The target is a YCII-related domain-containing protein from Xylariales.

Target sequence: MAFRFRTVRRVLQPVSARAQPDTIRFTRNLAAKTQMASITTPPPGKFEWLVVVPDKPGTQQKRLEVRPLHFEGLKPLIESQQLKTGGAVLNDKPDSDDPSKFDWYGSTLVLVAESKEEVKALLQNDIYTKSGVWDVDNALILAAKYAFRYP

Starting binder sequence: QSYPILRQKSIPELEYMLAALKRALPEAEAALRENPNDGKVQAESGSLRRDTIKMMKHLEAEIARKKAAQ

Co-folded model of the target and the binder:
Amino acid sequence: MAFRFRTVRRVLQPVSARAQPDTIRFTRNLAAKTQMASITTPPPGKFEWLVVVPDKPGTQQKRLEVRPLHFEGLKPLIESQQLKTGGAVLNDKPDSDDPSKFDWYGSTLVLVAESKEEVKALLQNDIYTKSGVWDVDNALILAAKYAFRYP
Amino acid sequence: QSYPILRQKSIPELEYMLAALKRALPEAEAALRENPNDGKVQAESGSLRRDTIKMMKHLEAEIARKKAAQ
Repeated sequence: MAFRFRTVRRVLQPVSARAQPDTIRFTRNLAAKTQMASITTPPPGKFEWLVVVPDKPGTQQKRLEVRPLHFEGLKPLIESQQLKTGGAVLNDKPDSDDPSKFDWYGSTLVLVAESKEEVKALLQNDIYTKSGVWDVDNALILAAKYAFRYP
Repeated sequence: QSYPILRQKSIPELEYMLAALKRALPEAEAALRENPNDGKVQAESGSLRRDTIKMMKHLEAEIARKKAAQ
């Protein structure tokens, strides 16, 4: 749901791969396909970390009010490819698409990092933590090796 | 409402945050305009637009308060 827009569009050369559609490019297109599969694989020394971070009790209004700043803070992580996906975690399926009507549990993220400690530091730097929304001490932070990643 | 996190920020930091929201607001407005019959987009981007405007007002008020105290 979050980032349903195709944000990863050939991280190396979003335009240049399109510029050469000939037979010589056939081998590069296979390599680009392999590299797109490798883009879902972290760089050496890093791993993907599944995060589920609960909200502190009574913080839903504060979360909604601060949410625009939270999204702006995420943009550098998206651009550096540290944040692979993220979104709302809800206690049940909502009856509305309006976030103000959700029964919020918290947030989920997939972060690229070398360690759990680095992941905690990224969470602690987030405005949701600094403004008292995220309960990072009770966050689930698990190394994840995803077998499937469908469009 | 008072946001303790904003009170902790310097005027340049608050102005940076306000500038970021000024750039973000048209994105939510464009989503609403370009998808008039999509109830999901209307709900999600409408909420974001309202909360963005509200936070911009809080930032502007805090900047004004700090400048008046200089």

All structures and changes in binding described here were predicted by computation, and none was checked experimentally.

## Step 1: Lys40→Gly

Lys40→Gly was predicted to be tolerated, and the starting binder remained the reference, the design to beat. In the binder's third helix, Lys40 had rested against target Asp97, which glycine only grazed. An unfavorable approach of binder Glu44 to Asp97 also disappeared, perhaps offsetting the loss.

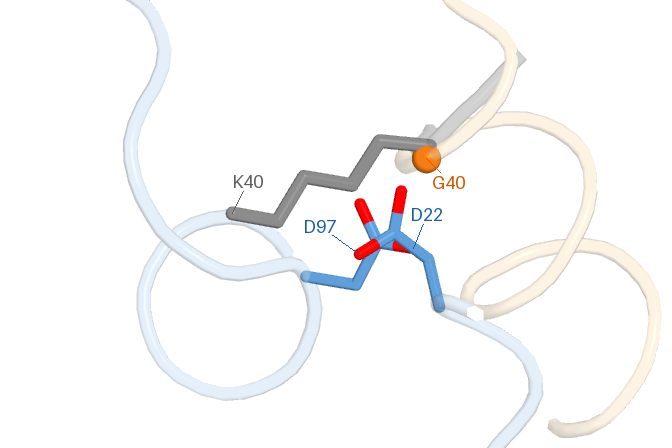
Lys40→Gly near target Asp22 and Asp97, with the old binder laid onto the new pose (old side chain gray, new one orange, target residues blue). Here and below, any dashes link polar atoms that lie close in one sampled model; the description keeps to bonds found in a majority of the models.

## Step 2: Ala20→Gln

With Ala20→Gln the design ranked about the same, and the edit was not kept. Both side chains lay against target Glu72 from the second helix, so the extra length found no new partner. Elsewhere, binder Arg50 lost its salt bridge to target Asp98.

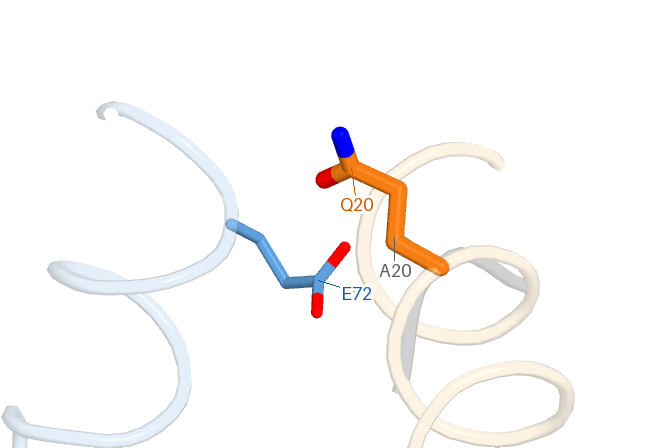
Ala20→Gln beside target Glu72.

## Step 3: Ser47→Leu + Met55→His

Ser47→Leu + Met55→His was predicted to be severely damaging and was dropped. In the reference's third helix, Ser47 sat against target Pro99 and Met55 against target Val66 and Leu69. The variant could not be placed reliably, so its contacts are unknown, and either edit or both could have been responsible.

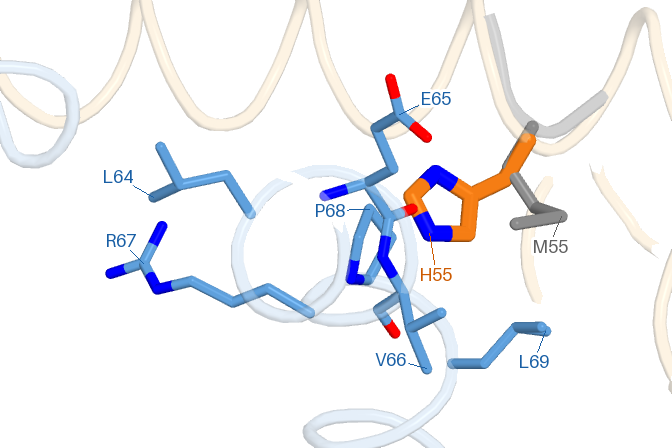
Met55→His laid onto the earlier design's pose, near target residues Leu64 through Leu69.

## Step 4: Glu27→Thr + Met55→Arg

By the model, Glu27→Thr + Met55→Arg made the design far less likely to bind, so the reference stood. Again no trustworthy pose emerged. Threonine removed the second-helix charge that had paired with target Lys75, while arginine put a charge where methionine had met nonpolar target Val66 and Leu69. Both this pair and the previous one replaced Met55, which suggests that it mattered, though neither isolated it.

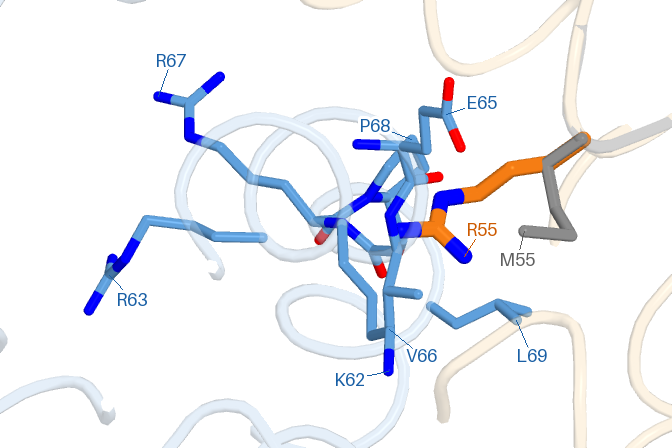
Met55→Arg laid onto the earlier design's pose, with target residues including Val66, Arg67 and Leu69.

## Step 5: Ser47→Asn

Ser47→Asn ranked lower and was discarded. Asparagine kept little of serine's contact with target Pro99, and binder Ala43 and Arg50 both lost hold of target Asp98, although the Glu44 repulsion with target Asp97 also went. A small residue here probably lets the third helix sit close to this target loop.

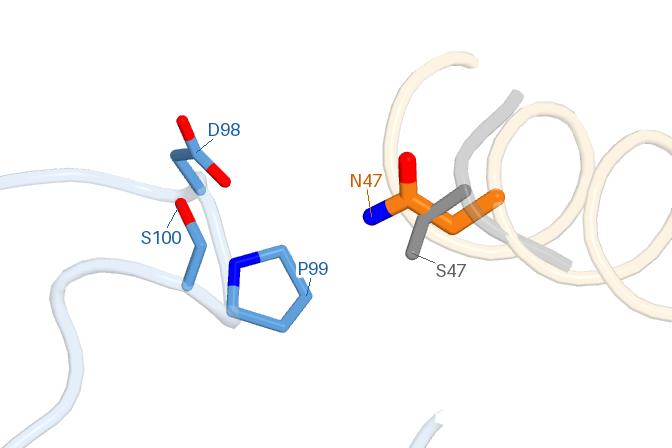
Ser47→Asn beside target Asp98, Pro99 and Ser100.

## Step 6: Asp51→Glu

The Asp51→Glu variant was predicted to bind better and became the reference. This third-helix residue stayed against target Pro68 and now also reached target Arg67 to form a salt bridge. That pairing may have helped, or the longer side chain may simply have carried its charge away from the nonpolar proline ring.

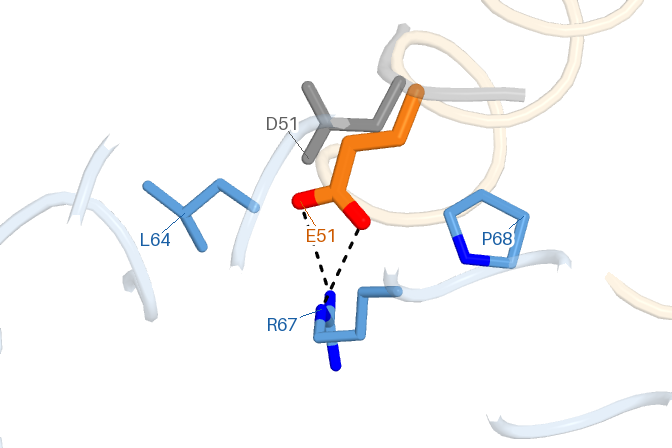
Asp51→Glu with target Leu64, Arg67 and Pro68.

## Step 7: Ile5→Phe + Ala20→Gly

Ile5→Phe + Ala20→Gly ranked higher, and both edits were carried forward. In the first helix, Ile5 had only brushed target Ile127 and Lys130, whereas phenylalanine settled against target Val66, Ile127 and Ser131. Gly20 largely gave up the contact with target Glu72. Neither edit was made alone, so the credit cannot be assigned.

Elsewhere, binder Glu44 no longer sat close to the like charge of target Asp97. The gain came despite binder Glu51 losing its bridge to target Arg67 and binder Met55 leaving target Val66.

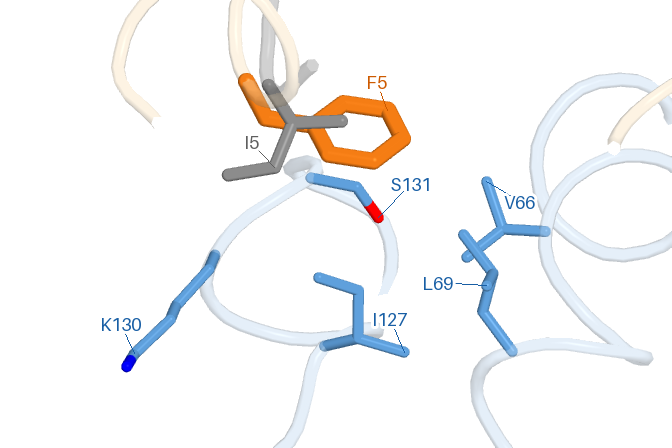
Ile5→Phe among target Val66, Leu69, Ile127, Lys130 and Ser131.

## Step 8: Leu48→Glu

Leu48→Glu was predicted to be damaging and was not retained. From the third helix, leucine had spanned target Pro68 and Phe71. Glutamate kept only Phe71, and the salt bridge from binder Glu27 to target Lys75 was lost too. A carboxylate is costly to shield from water and was probably a poor match for these nonpolar rings.

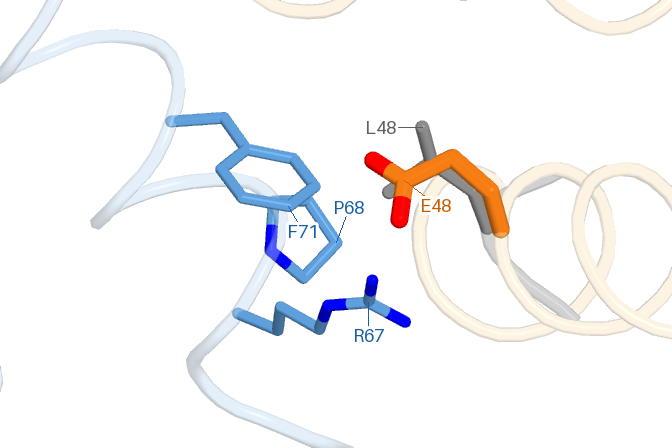
Leu48→Glu near target Arg67, Pro68 and Phe71.

## Step 9: Glu51→Ala

Glu51→Ala gave a design more likely to bind, by the model, and a new reference. Glutamate had lain against target Leu64, Glu65 and Pro68, and alanine kept the latter two. Binder Lys54 gained a salt bridge to Glu65, and binder Met55 returned to target Val66. Removing bulk and a negative charge next to Glu65 plausibly let the helix seat better.

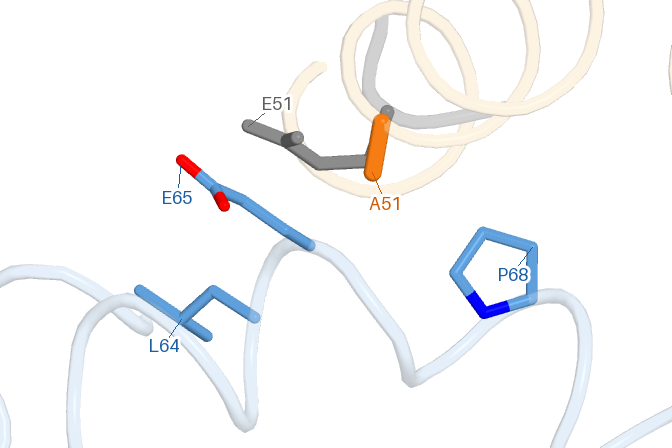
Glu51→Ala with target Leu64, Glu65 and Pro68.

## Step 10: Lys9→Phe

Lys9→Phe was predicted to be advantageous and joined the reference. In the loop after the binder's first helix, lysine had held its positive charge close to target Lys130. Phenylalanine instead lay against target Ile127 and Lys130, while binder Gln8 gained a hydrogen bond to the Lys130 backbone. The likely benefit was an exchange of repulsion for nonpolar contact.

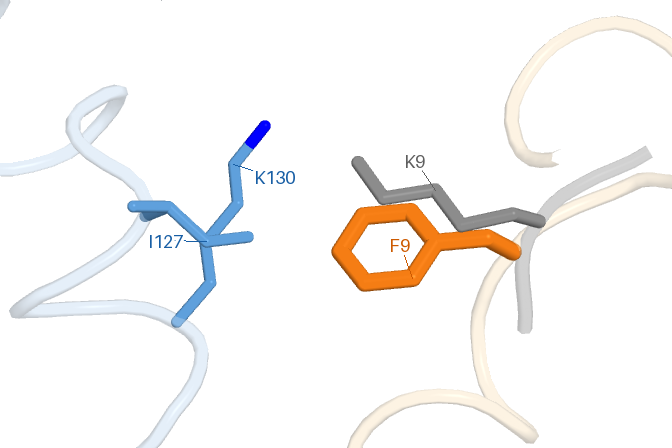
Lys9→Phe beside target Ile127 and Lys130.

## Step 11: Leu21→Asp + Ala24→Lys

Leu21→Asp + Ala24→Lys ranked far lower and was rejected. In the second helix, Leu21 had covered target Pro68 and Leu69, while Ala24 had scarcely reached target Glu72. The binder now adopted a different pose, with salt bridges from Asp21 to target Arg67 and from Lys24 to target Glu65. These apparently could not make up for the original fit, though the edits' separate effects are unknown.

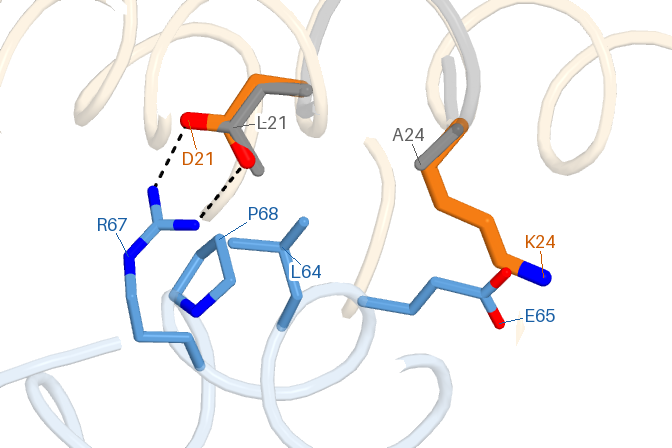
Leu21→Asp + Ala24→Lys near target Leu64, Glu65, Arg67 and Pro68, with the old binder laid onto the new pose.

## Step 12: Ala28→Ile + Lys40→Gly

Ala28→Ile + Lys40→Gly left the ranking essentially unchanged, and neither edit was adopted. Position 28, in the second helix, made no lasting target contact with either side chain. Gly40 replaced lysine's packing against target Asp97 with a backbone hydrogen bond, again suggesting that the lysine was dispensable.

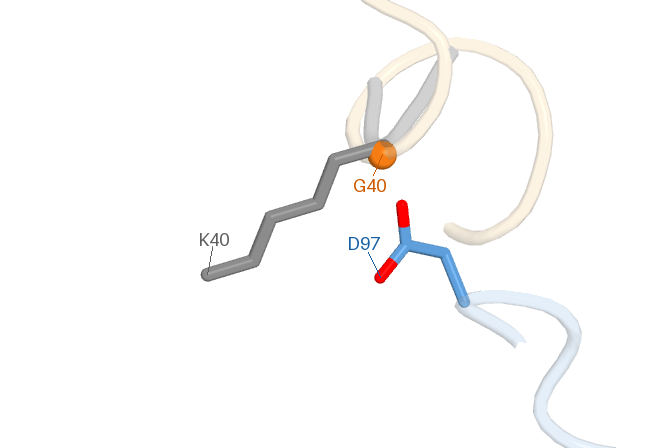
Lys40→Gly beside target Asp97.

## Step 13: Phe5→Asp

Phe5→Asp was predicted to be tolerated, though the reference kept phenylalanine. Aspartate gave up target Val66 and Ile127, retained Ser131 and formed a salt bridge with target Lys62. Binder Tyr3 picked up Val66, while binder Lys54 lost its bridge to target Glu65. These exchanges may have balanced, so an aromatic ring did not seem essential here.

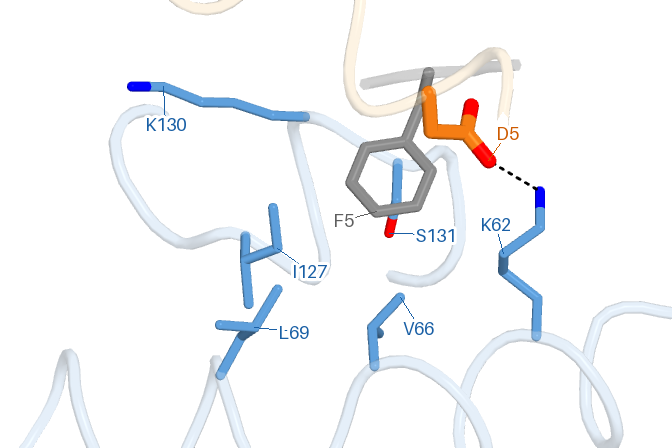
Phe5→Asp among target residues including Lys62, Val66, Ile127 and Ser131.

## Step 14: Leu21→Asn

The Leu21→Asn variant was predicted to bind worse and was set aside. Asparagine still met target Leu69 but lost leucine's contact with target Pro68. Because the two side chains are similar in size, this points to a need for nonpolar character at this position.

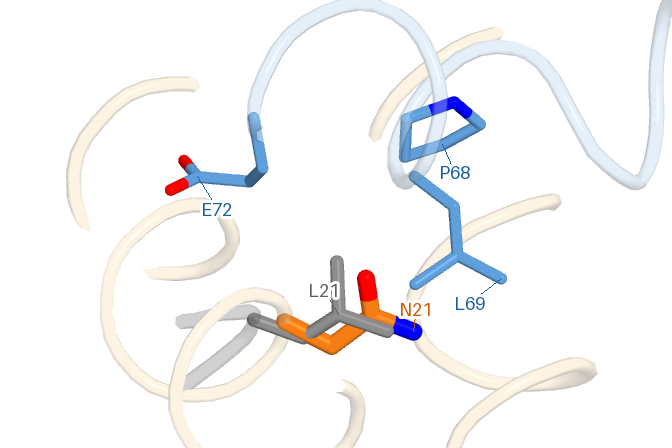
Leu21→Asn with target Pro68, Leu69 and Glu72.

## Step 15: Leu21→Phe + Glu44→Ser

With Leu21→Phe + Glu44→Ser the design was much less likely to bind, by the model, and the reference held. No dependable pose was obtained. Glu44, in the third helix, had only skimmed target Pro99, so an oversized ring at Leu21's site on target Pro68 and Leu69 is a plausible cause, but the pair cannot establish that.

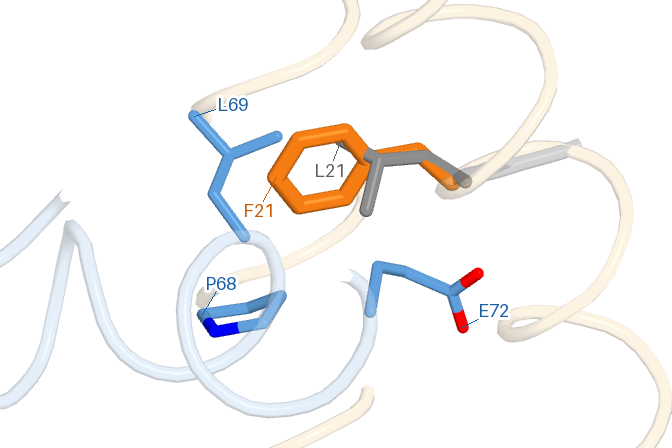
Leu21→Phe laid onto the earlier design's pose, near target Pro68, Leu69 and Glu72.

## Step 16: Phe5→Ile + Glu44→Phe

Phe5→Ile + Glu44→Phe ranked about level with the reference and did not replace it. In a shifted pose, Ile5 met target Lys62 and Ser131 but not Val66 or Ile127, and Phe44 reached target Phe71. Binder Tyr3 again gained target Val66, and binder Lys54 lost its bridge to target Glu65. The new aromatic contact thus came with no net gain.

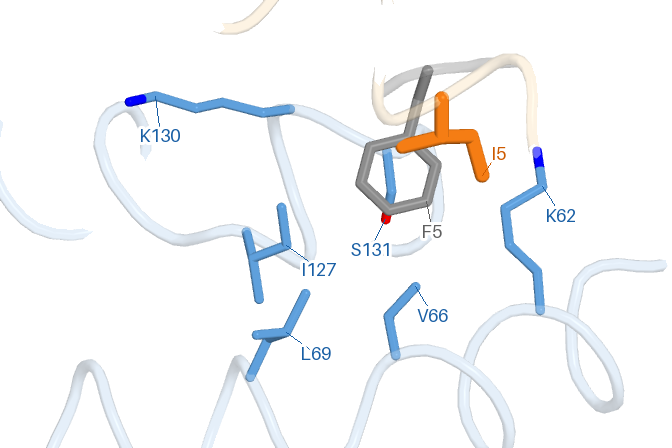
Phe5→Ile among target residues including Lys62, Val66, Ile127 and Ser131.

## Step 17: Leu48→Met

Leu48→Met was predicted to be neutral, and leucine stayed. Methionine preserved the contacts with target Pro68 and Phe71 and added one with target Arg67. Set beside the glutamate result, this suggests that hydrophobicity mattered more here than exact shape.

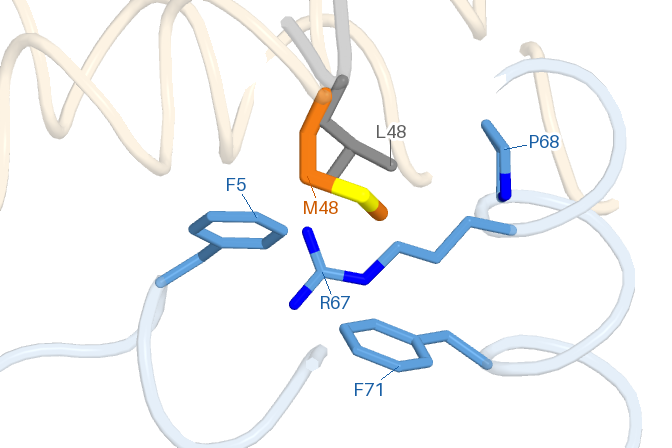
Leu48→Met with the target's Phe5, Arg67, Pro68 and Phe71.

## What this target wants from a binder

The best design overall was the reference from step 10, carrying Ile5→Phe + Lys9→Phe + Ala20→Gly + Asp51→Ala. It ranked far higher than the start, and its interface was predicted with confidence.

Final binder sequence: QSYPFLRQFSIPELEYMLAGLKRALPEAEAALRENPNDGKVQAESGSLRRATIKMMKHLEAEIARKKAAQ

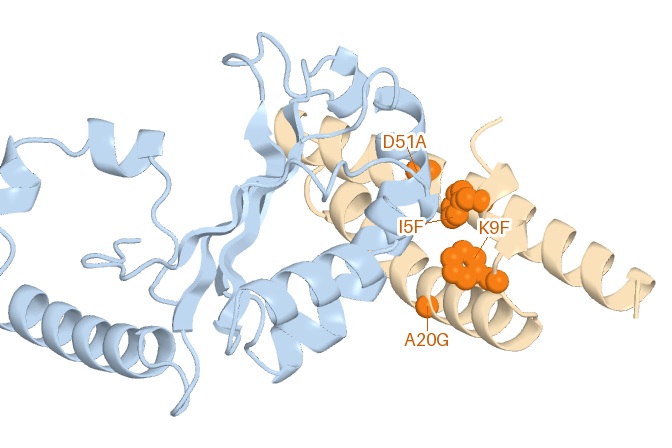
The whole final complex, with the target pale blue, the binder pale orange and side chains that differ from the start as orange spheres.

The predictions favor a nonpolar face over the target helix bearing Val66, Pro68, Leu69 and Phe71. On the binder, that means leucine at 21, leucine or methionine at 48, a small uncharged alanine at 51 and probably methionine at 55, which was only ever changed in pairs. To either side, they favor a small Ser47 against target Pro99, and phenylalanine rather than lysine at 9 against target Ile127 and Lys130.

Polar contacts border this face in the model: binder Tyr3 and Lys54 with target Glu65, binder Glu27 with target Lys75, and binder Gln8 with the backbone of target Lys130. Binder positions 5, 20, 28 and 40 appear permissive. The predictions argue against polar or charged residues at 21 and 48, a larger side chain at 47 and, less certainly, an aromatic ring at 21 or histidine or arginine at 55. A new salt bridge was not in itself a sign of better predicted binding.